A methionine on a helix of the target, flanked by other nonpolar side chains and edged by charged ones, was the most distinctive residue of this site. The target was large ribosomal subunit protein uL22 from the Microgenomates group, and the binder was an antibody Fv. All structures here were modelled, so every effect on binding is a prediction rather than a measurement.

Target sequence: MEIIAQANSLRISTRKVRLVADAIRDLSVDGALSMLENTSKRGSYVLKKAVDSAVANAVTNSGLKKENLTIKAIEVTEGAFLKRFRPSTRGRVHPYKRRATNIKIILEGEKK

Starting Fv: VH: QVQLVQSGAEVKKPGSSVKVSCKASGGTLSFLVSHWVRQAPGQGLEYLGYIAAELDVTNYNEKFKGRVTITADKSTSTAYMELSSLRSEDTAVYYCARRPTYEYGYYREYWGQGTMVTVSS VL: DVVMTQSPLSLPVTLGQPASISCRSSQSLPESQAKISLYWFQQRPGQSPRRLIYKLSNRDSGVPDRFSGSGSGTDFTLKISRVEAEDVGVYYCMQAVENMWTFGQGTKLEIK

Backbone model:
């Protein structure tokens, strides 16, 4: 049974998040959370939130046992550009695009 | 294109230390989890430990705890393995391996060429 | 603590014939974790090890489809459907738990 959590349009470098994801994707769920908790990097914070959300959904909403959960995938992609505006001299507004990062956590588990 | 290049062979005396380097070149391997493995002549593979440099985490095989230290220099994309109190039994080829890169494109595990360390009097 | 036991340790095979290597783990893991813990490596003479199979049955890039991995619980198998001359080397199973690796003793495959 797959459980998915997503965090979209994050204002953080996709590369920075991928580096953290590479460090945890082969750990157990508990091992990954422990490793993420012991660092203050922004990529660790966003990934920890996403994993925590997926675990909570798996245990509370889907009735899966936490010890049976594994990280099936962590997908980190460039998201849609966020349309932003900045002030200009002379009171005009100039549109610009800002890159975003999407995270998708896929857990897999069994009810027993 | 992406390669792990290890430092050259070393000859050491018993009781000394050796520090083997493993440098990534040609891309995005910098900051990946780095694993260290050794192989004595004619023997199988033996695991030493790893570093997850982006998170400042290290873990060692219990057999080598107290003698092995694994470090990294993120600015040069280089991982290091230091083994102290060398004995003749530590004569081996030492390998580094880095875990797979980003989920885009081809996905591979990379191994260095190996570093022969000979411990003799 | 964890021991991976391979059988056989020496495997002479006639070209074109099948080969099978067994690997047993001394560690009992939840089934979902056990399935993603098992890897197979090939080491050709004079070369660094090369990953063949990751997470039980997934062939790495460039690995011929004559290689297949399977297993469950603590018992795992690597099969080569038709041995070729280039397959000479030593094969290792490896169990990864929390990024800590444990190798089997190795199986030396030879052409007789």
């Amino acid at each position: 049974m797959e459980i998915i959590a997503q965090a979209n349009s994050l204002r953080i470098s996709t590369r920075k998040v991928r580096l953290v994801a590479d460090a945890i994707r082969d750990l157990s769920v508990d091992g990954a959370l422990s490793m993420l908790e012991n660092t203050s990097k922004r990529g660790s914070y966003v990934l920890k939130k996403a994993v925590d959300s997926a675990v909570a959904n798996a245990v509370t909403n889907s009735g899966l046992k936490k010890e049976n959960l594994t990280i099936k995938a962590i997908e980190v992609t460039e998201g849609a550009f966020l349309k932003r505006f900045r002030p200009s001299t002379r009171g005009r507004v100039h549109p610009y695009k800002r890159r975003a990062t999407n995270i998708k956590i896929i857990l897999e588990g069994e009810k027993k | 294109q992406v390669q792990l290049v290890q430092s050259g062979a070393e000859v050491k005396k018993p009781g000394s230390s050796v520090k083997v380097s493993c440098k990534a070149s040609g891309g995005t391997l910098s900051f990946l989890v780095s694993h260290w493995v050794r192989q004595a002549p004619g023997q199988g593979l033996e695991y030493l430990g790893y570093i997850a440099a982006e998170l400042d985490v290290t873990n060692y095989n219990e057999k080598f705890k107290g003698r092995v230290t694994i470090t990294a220099d993120k600015s040069t994309s280089t991982a290091y393995m230091e083994l102290s109190s060398l004995r003749s039994e530590d004569t081996a080829v030492y390998y580094c391996a880095r875990r797979p890169t980003y989920e885009y494109g081809y996905y591979r595990e990379y191994w260095g060429q190996g570093t022969m360390v000979t411990v003799s009097s | 603590d964890v021991v991976m036991t391979q059988s056989p340790l020496s495997l002479p095979v006639t070209l074109g014939q099948p080969a099978s290597i067994s690997c047993r783990s001394s560690q009992s893991l939840p089934e979902s974790q056990a399935k993603i813990s098992l890897y197979w490596f090939q080491q050709r003479p004079g070369q660094s090890p090369r990953r063949l199979i990751y997470k039980l049955s997934n062939r790495d890039s460039g690995v011929p489809d004559r290689f297949s991995g399977s297993g469950s619980g603590t018992d795992f198998t690597l099969k080569i459907s038709r041995v070729e001359a280039e397959d000479v080397g030593v094969y290792y199973c490896m169990q990864a738990v929390e990024n800590m690796w444990t190798f089997g003793q190795g199986t030396k495959l030879e052409i007789k």

Binder residues are marked HC or LC for the heavy or light chain and numbered sequentially along each, and unmarked residues belong to the target. At the start, HC L55 in CDR-H2 lay against V20, A23, M35 and T39, with HC V57 also on M35. HC R99 and LC K55 paired with D26, while CDR-L3 met L27 and S28, and CDR-L1 reached the region around T70.

The first step, HC Y102I in CDR-H3, was predicted to be neutral. The tyrosine had only grazed R18 and D22, and the isoleucine merely brushed D22, so there was probably little to lose. A salt bridge appeared between LC K35 and E108 without evident benefit, and the starting design remained the current lead.

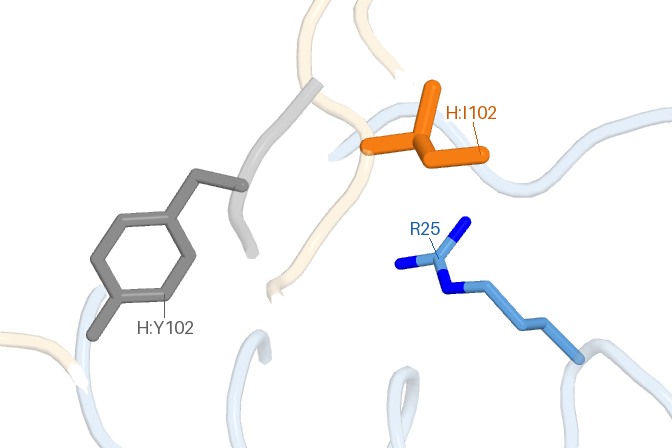
HC Y102I is shown near R25, with the old side chain in gray (laid onto the new pose), the new one in orange and the target in blue. Only one of the repeated predictions is pictured each time, with dashes for its possible hydrogen bonds; a bond that most other predictions lack is treated as absent in the text.

LC S32H, in CDR-L1, was predicted to be deleterious and was dropped. The serine had hydrogen-bonded to the backbone of N68, whereas the histidine rested against T70 and E108. A small hydroxyl can approach a backbone closely, and the ring's packing apparently did not make up for that bond.

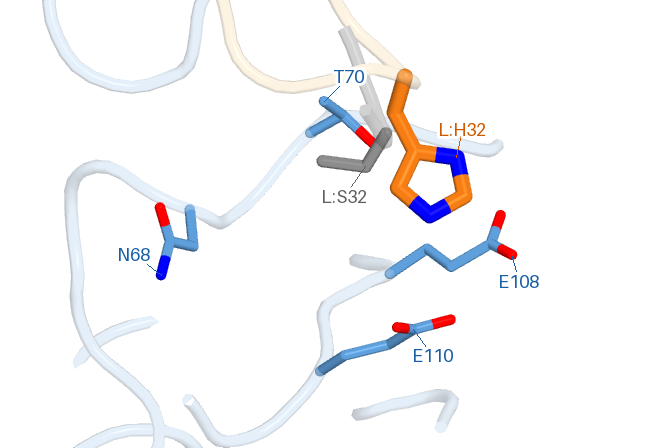
LC S32H is shown with N68, T70, E108 and E110.

For LC E98M in CDR-L3, the prediction was neutral. The glutamate had hydrogen-bonded to both the side chain and backbone of S28, while the methionine lay on G31 in a shifted pose. HC D56 gained a salt bridge with K41 and HC V57 left M35, among other rearrangements, so gains and losses may have cancelled. The glutamate stayed.

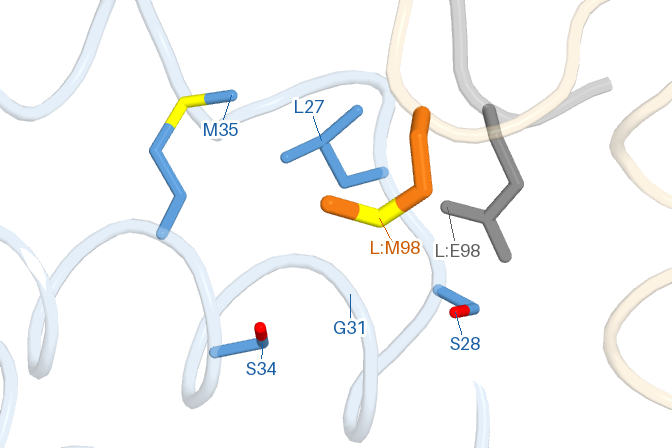
LC E98M is shown with L27, S28, G31, S34 and M35.

HC F31W, in CDR-H1, was also predicted to be neutral and was not kept. The phenylalanine had skimmed L19, and the larger indole made only glancing contact with L19 and D22, while neighbouring HC L32 came off D22. Extra aromatic surface seemed to offer little at this edge of the interface.

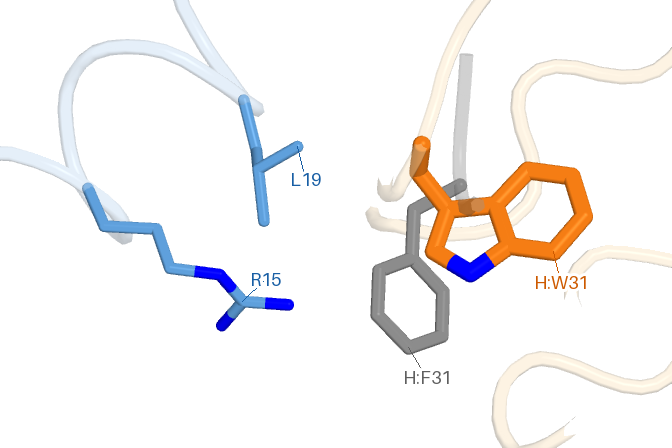
HC F31W is shown beside R15 and L19.

Removing a hydroxyl with HC Y102F gave a neutral prediction, leaving the current lead unchanged. Faint contacts with R18 and D22 became equally faint ones with D22, R25, I74 and E75. Since tyrosine, isoleucine and phenylalanine fared alike, neither the hydroxyl nor the ring appeared important in this background.

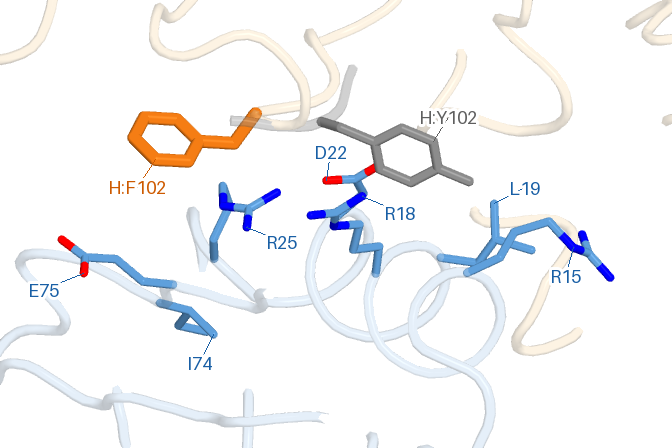
HC Y102F is shown among R15, R18, L19, D22, R25, I74 and E75.

LC I36K, in CDR-L1, was predicted to be beneficial and became the current lead. The lysine preserved the isoleucine's packing against T70 and added a salt bridge with E108. A long aliphatic stem ending in a positive charge plausibly suited a strand surface with an acid nearby. Elsewhere, LC Q33 left T70, and HC Y102 settled against R25 and bonded to D22 through its own backbone, so the gain may not have been wholly local.

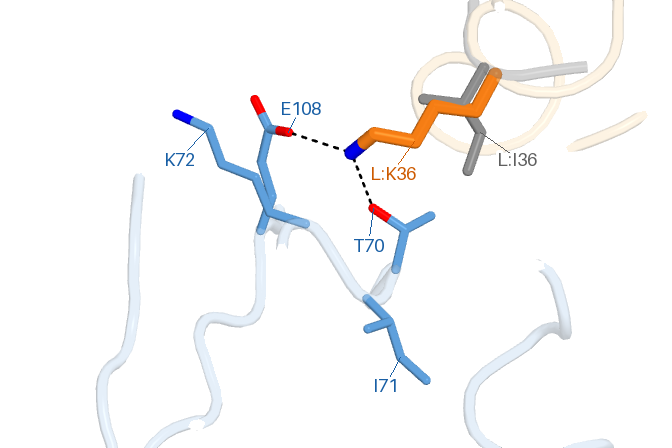
LC I36K is shown with T70, I71, K72 and E108.

On that background, LC E98Q was predicted to be strongly deleterious and was discarded. The glutamine still hydrogen-bonded to S28, but its backbone partner switched from S28 to G31. HC E54 lost L19, although other heavy-chain contacts formed. Lost charge alone is a poor explanation, because uncharged methionine had been tolerated in the starting design, and the contacts did not account for so large a penalty.

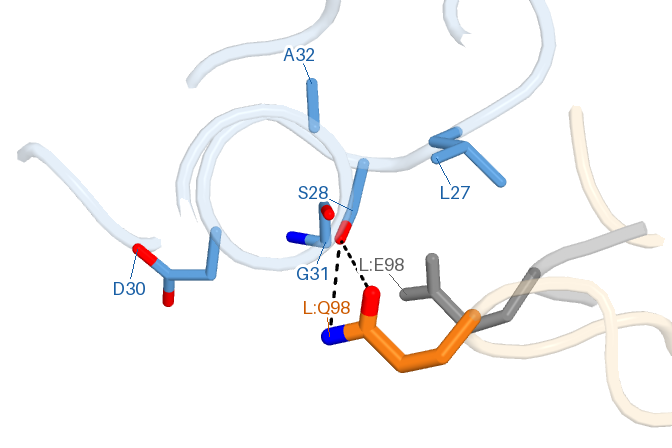
LC E98Q is shown with L27, S28, D30, G31 and A32.

The adjacent change, LC N99H, was predicted to be beneficial and was carried forward. Where the asparagine had simply leaned on L27, the histidine also reached M35 and hydrogen-bonded to the backbone of A23. An imidazole offers both a flat packing face and polar nitrogens, and either could have helped. Meanwhile HC L55 traded its V20 contact for a bond from its backbone to T39, and HC Y107 lost a hydrogen bond to D26.

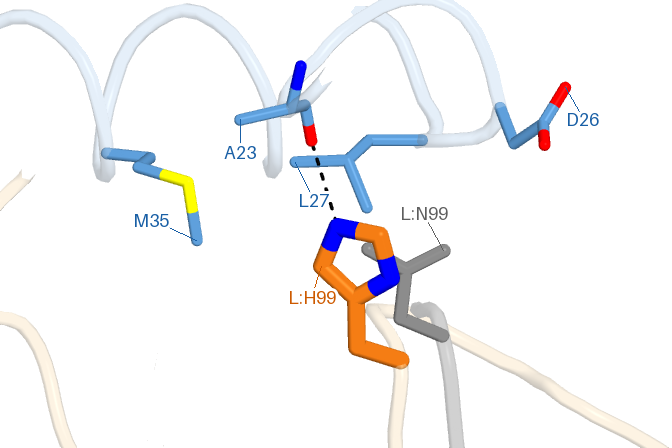
LC N99H is shown with A23, D26, L27 and M35.

At the same position, LC H99I came out neutral in the prediction, so the histidine remained. The isoleucine held on to L27 but lacked the A23 bond and the M35 contact. Those interactions therefore looked dispensable, and a less polar side chain than asparagine against L27 may have been what counted. A new bond from LC K36 to the backbone of R25 could also have compensated.

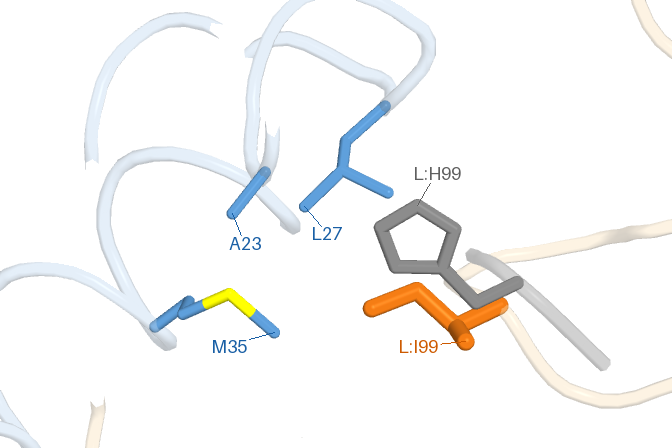
LC H99I is shown with A23, L27 and M35.

In CDR-H2, HC L55H was predicted to be strongly deleterious. The leucine had covered A23, M35 and T39, with its backbone bonded to T39. The histidine lay instead against L19, V20 and A23, giving up M35 and T39. A rigid, polar ring was probably a poor match for this largely nonpolar patch, and the leucine was retained.

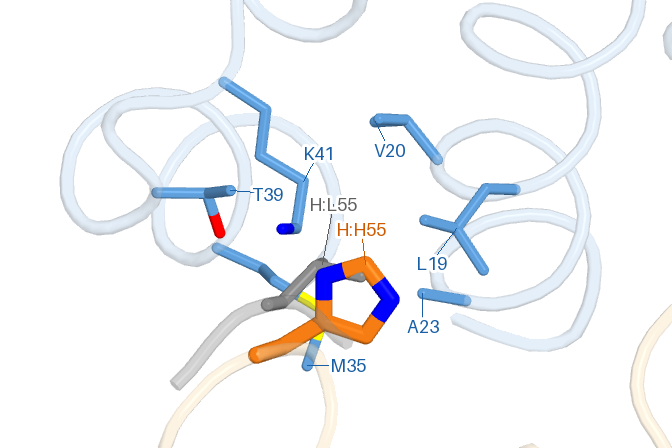
HC L55H is shown with L19, V20, A23, M35, T39 and K41.

The prediction for HC V57D was strongly deleterious too, and the valine stayed. The aspartate still touched M35, as the valine had, but the backbone bond from HC L55 to T39 disappeared. The likely cost was stripping water from a carboxylate to place it against methionine, which offers no compensating charge.

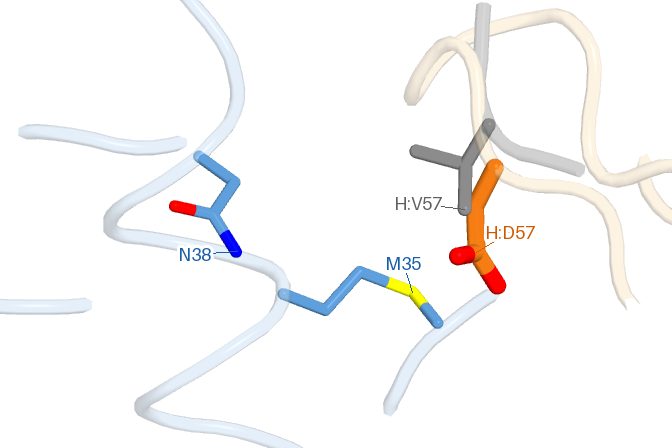
HC V57D is shown beside M35 and N38.

HC L55S was predicted to be strongly deleterious and was set aside. The modelling gave no reliable pose, so the serine's contacts could not be read. Presumably a short polar side chain could not replace the leucine's coverage of A23, M35 and T39.

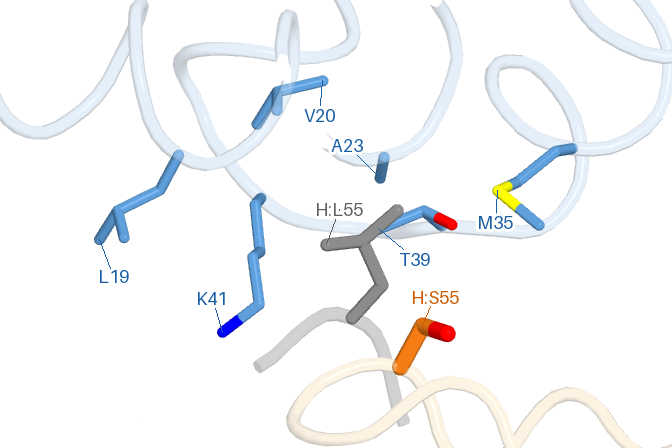
HC L55S is shown with L19, V20, A23, M35, T39 and K41.

With HC L55Y, the predicted effect was deleterious, though less severe. The tyrosine kept A23 and M35, lay against L19 and bonded to its backbone, but lost T39. HC E54 also gained a salt bridge with K41. Keeping part of the leucine's nonpolar contact may have softened the penalty, yet leucine still ranked above every replacement and stayed in the current lead.

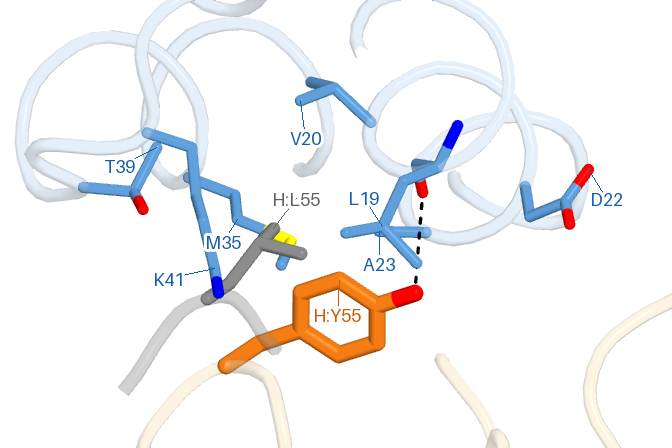
HC L55Y is shown among L19, V20, D22, A23, M35, T39 and K41.

Shortening an acid with HC E54D was predicted to be neutral, and the change was not adopted. The glutamate had been only loosely in touch with L19 and K41, while the aspartate sat against L19. Neither formed a salt bridge in this comparison, which may be why length mattered little.

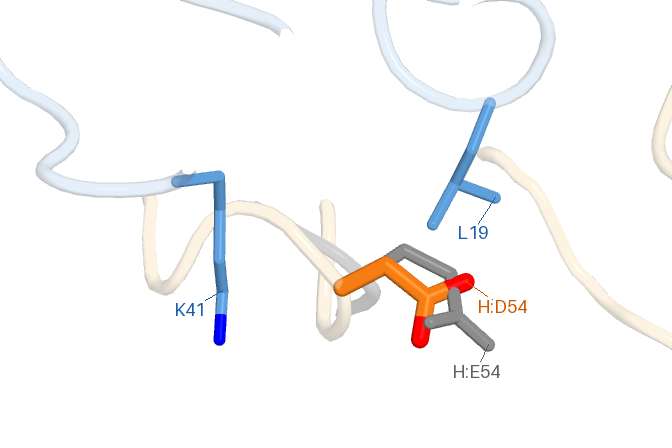
HC E54D is shown beside L19 and K41.

HC A52I, also in CDR-H2, was predicted to be beneficial and was kept. The alanine had made no consistent contact, whereas the isoleucine reached M35. HC L55 in turn lost A23, M35 and its backbone bond to T39. The larger branched side chain seemed to take over the packing on the methionine, perhaps with a fit good enough to outweigh those losses.

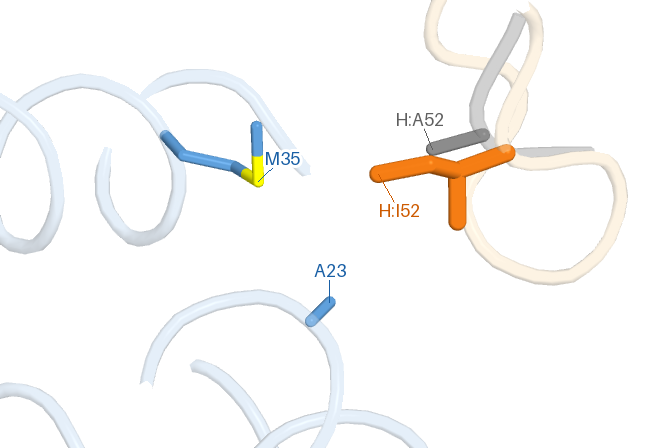
HC A52I is shown with A23 and M35.

The best design of the series combined HC A52I, LC I36K and LC N99H. It ranked far above the start in predicted binding, with a confidently modelled interface.

Final Fv: VH: QVQLVQSGAEVKKPGSSVKVSCKASGGTLSFLVSHWVRQAPGQGLEYLGYIIAELDVTNYNEKFKGRVTITADKSTSTAYMELSSLRSEDTAVYYCARRPTYEYGYYREYWGQGTMVTVSS VL: DVVMTQSPLSLPVTLGQPASISCRSSQSLPESQAKKSLYWFQQRPGQSPRRLIYKLSNRDSGVPDRFSGSGSGTDFTLKISRVEAEDVGVYYCMQAVEHMWTFGQGTKLEIK

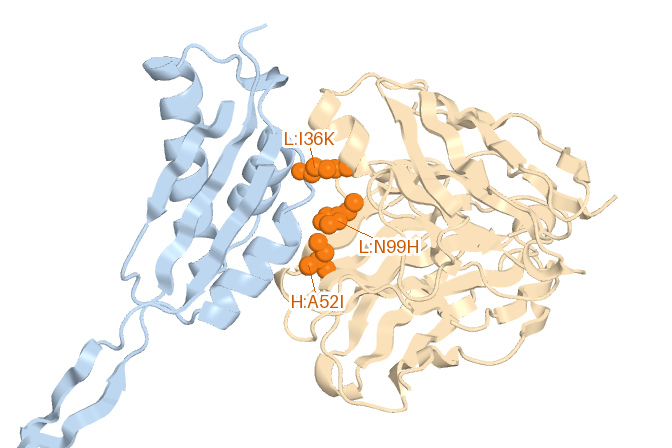
The final complex is shown with the target in pale blue, the binder in pale orange and the side chains that differ from the start as orange spheres.

Overall, the predictions favored aliphatic side chains in CDR-H2 facing the patch around M35 and T39: isoleucine at HC 52, leucine at HC 55 and valine rather than aspartate at HC 57. Against L27, they favored histidine at LC 99, with isoleucine about as good. Lysine was preferred at LC 36, although in the final model it bonded to the backbone of I71 rather than pairing with E108, so its value may not rest on that salt bridge.

Around this core, the final model placed LC S32 in a hydrogen bond with T70, LC E98 on S28, LC K55 against D26 and HC E103 against R15, though the two charge pairs were never tested by substitution. The side-chain changes tried at HC 31, HC 54 and HC 102 made little difference. The predictions argued against histidine at LC 32, glutamine at LC 98, an acid at HC 57, and polar or aromatic replacements for the leucine at HC 55.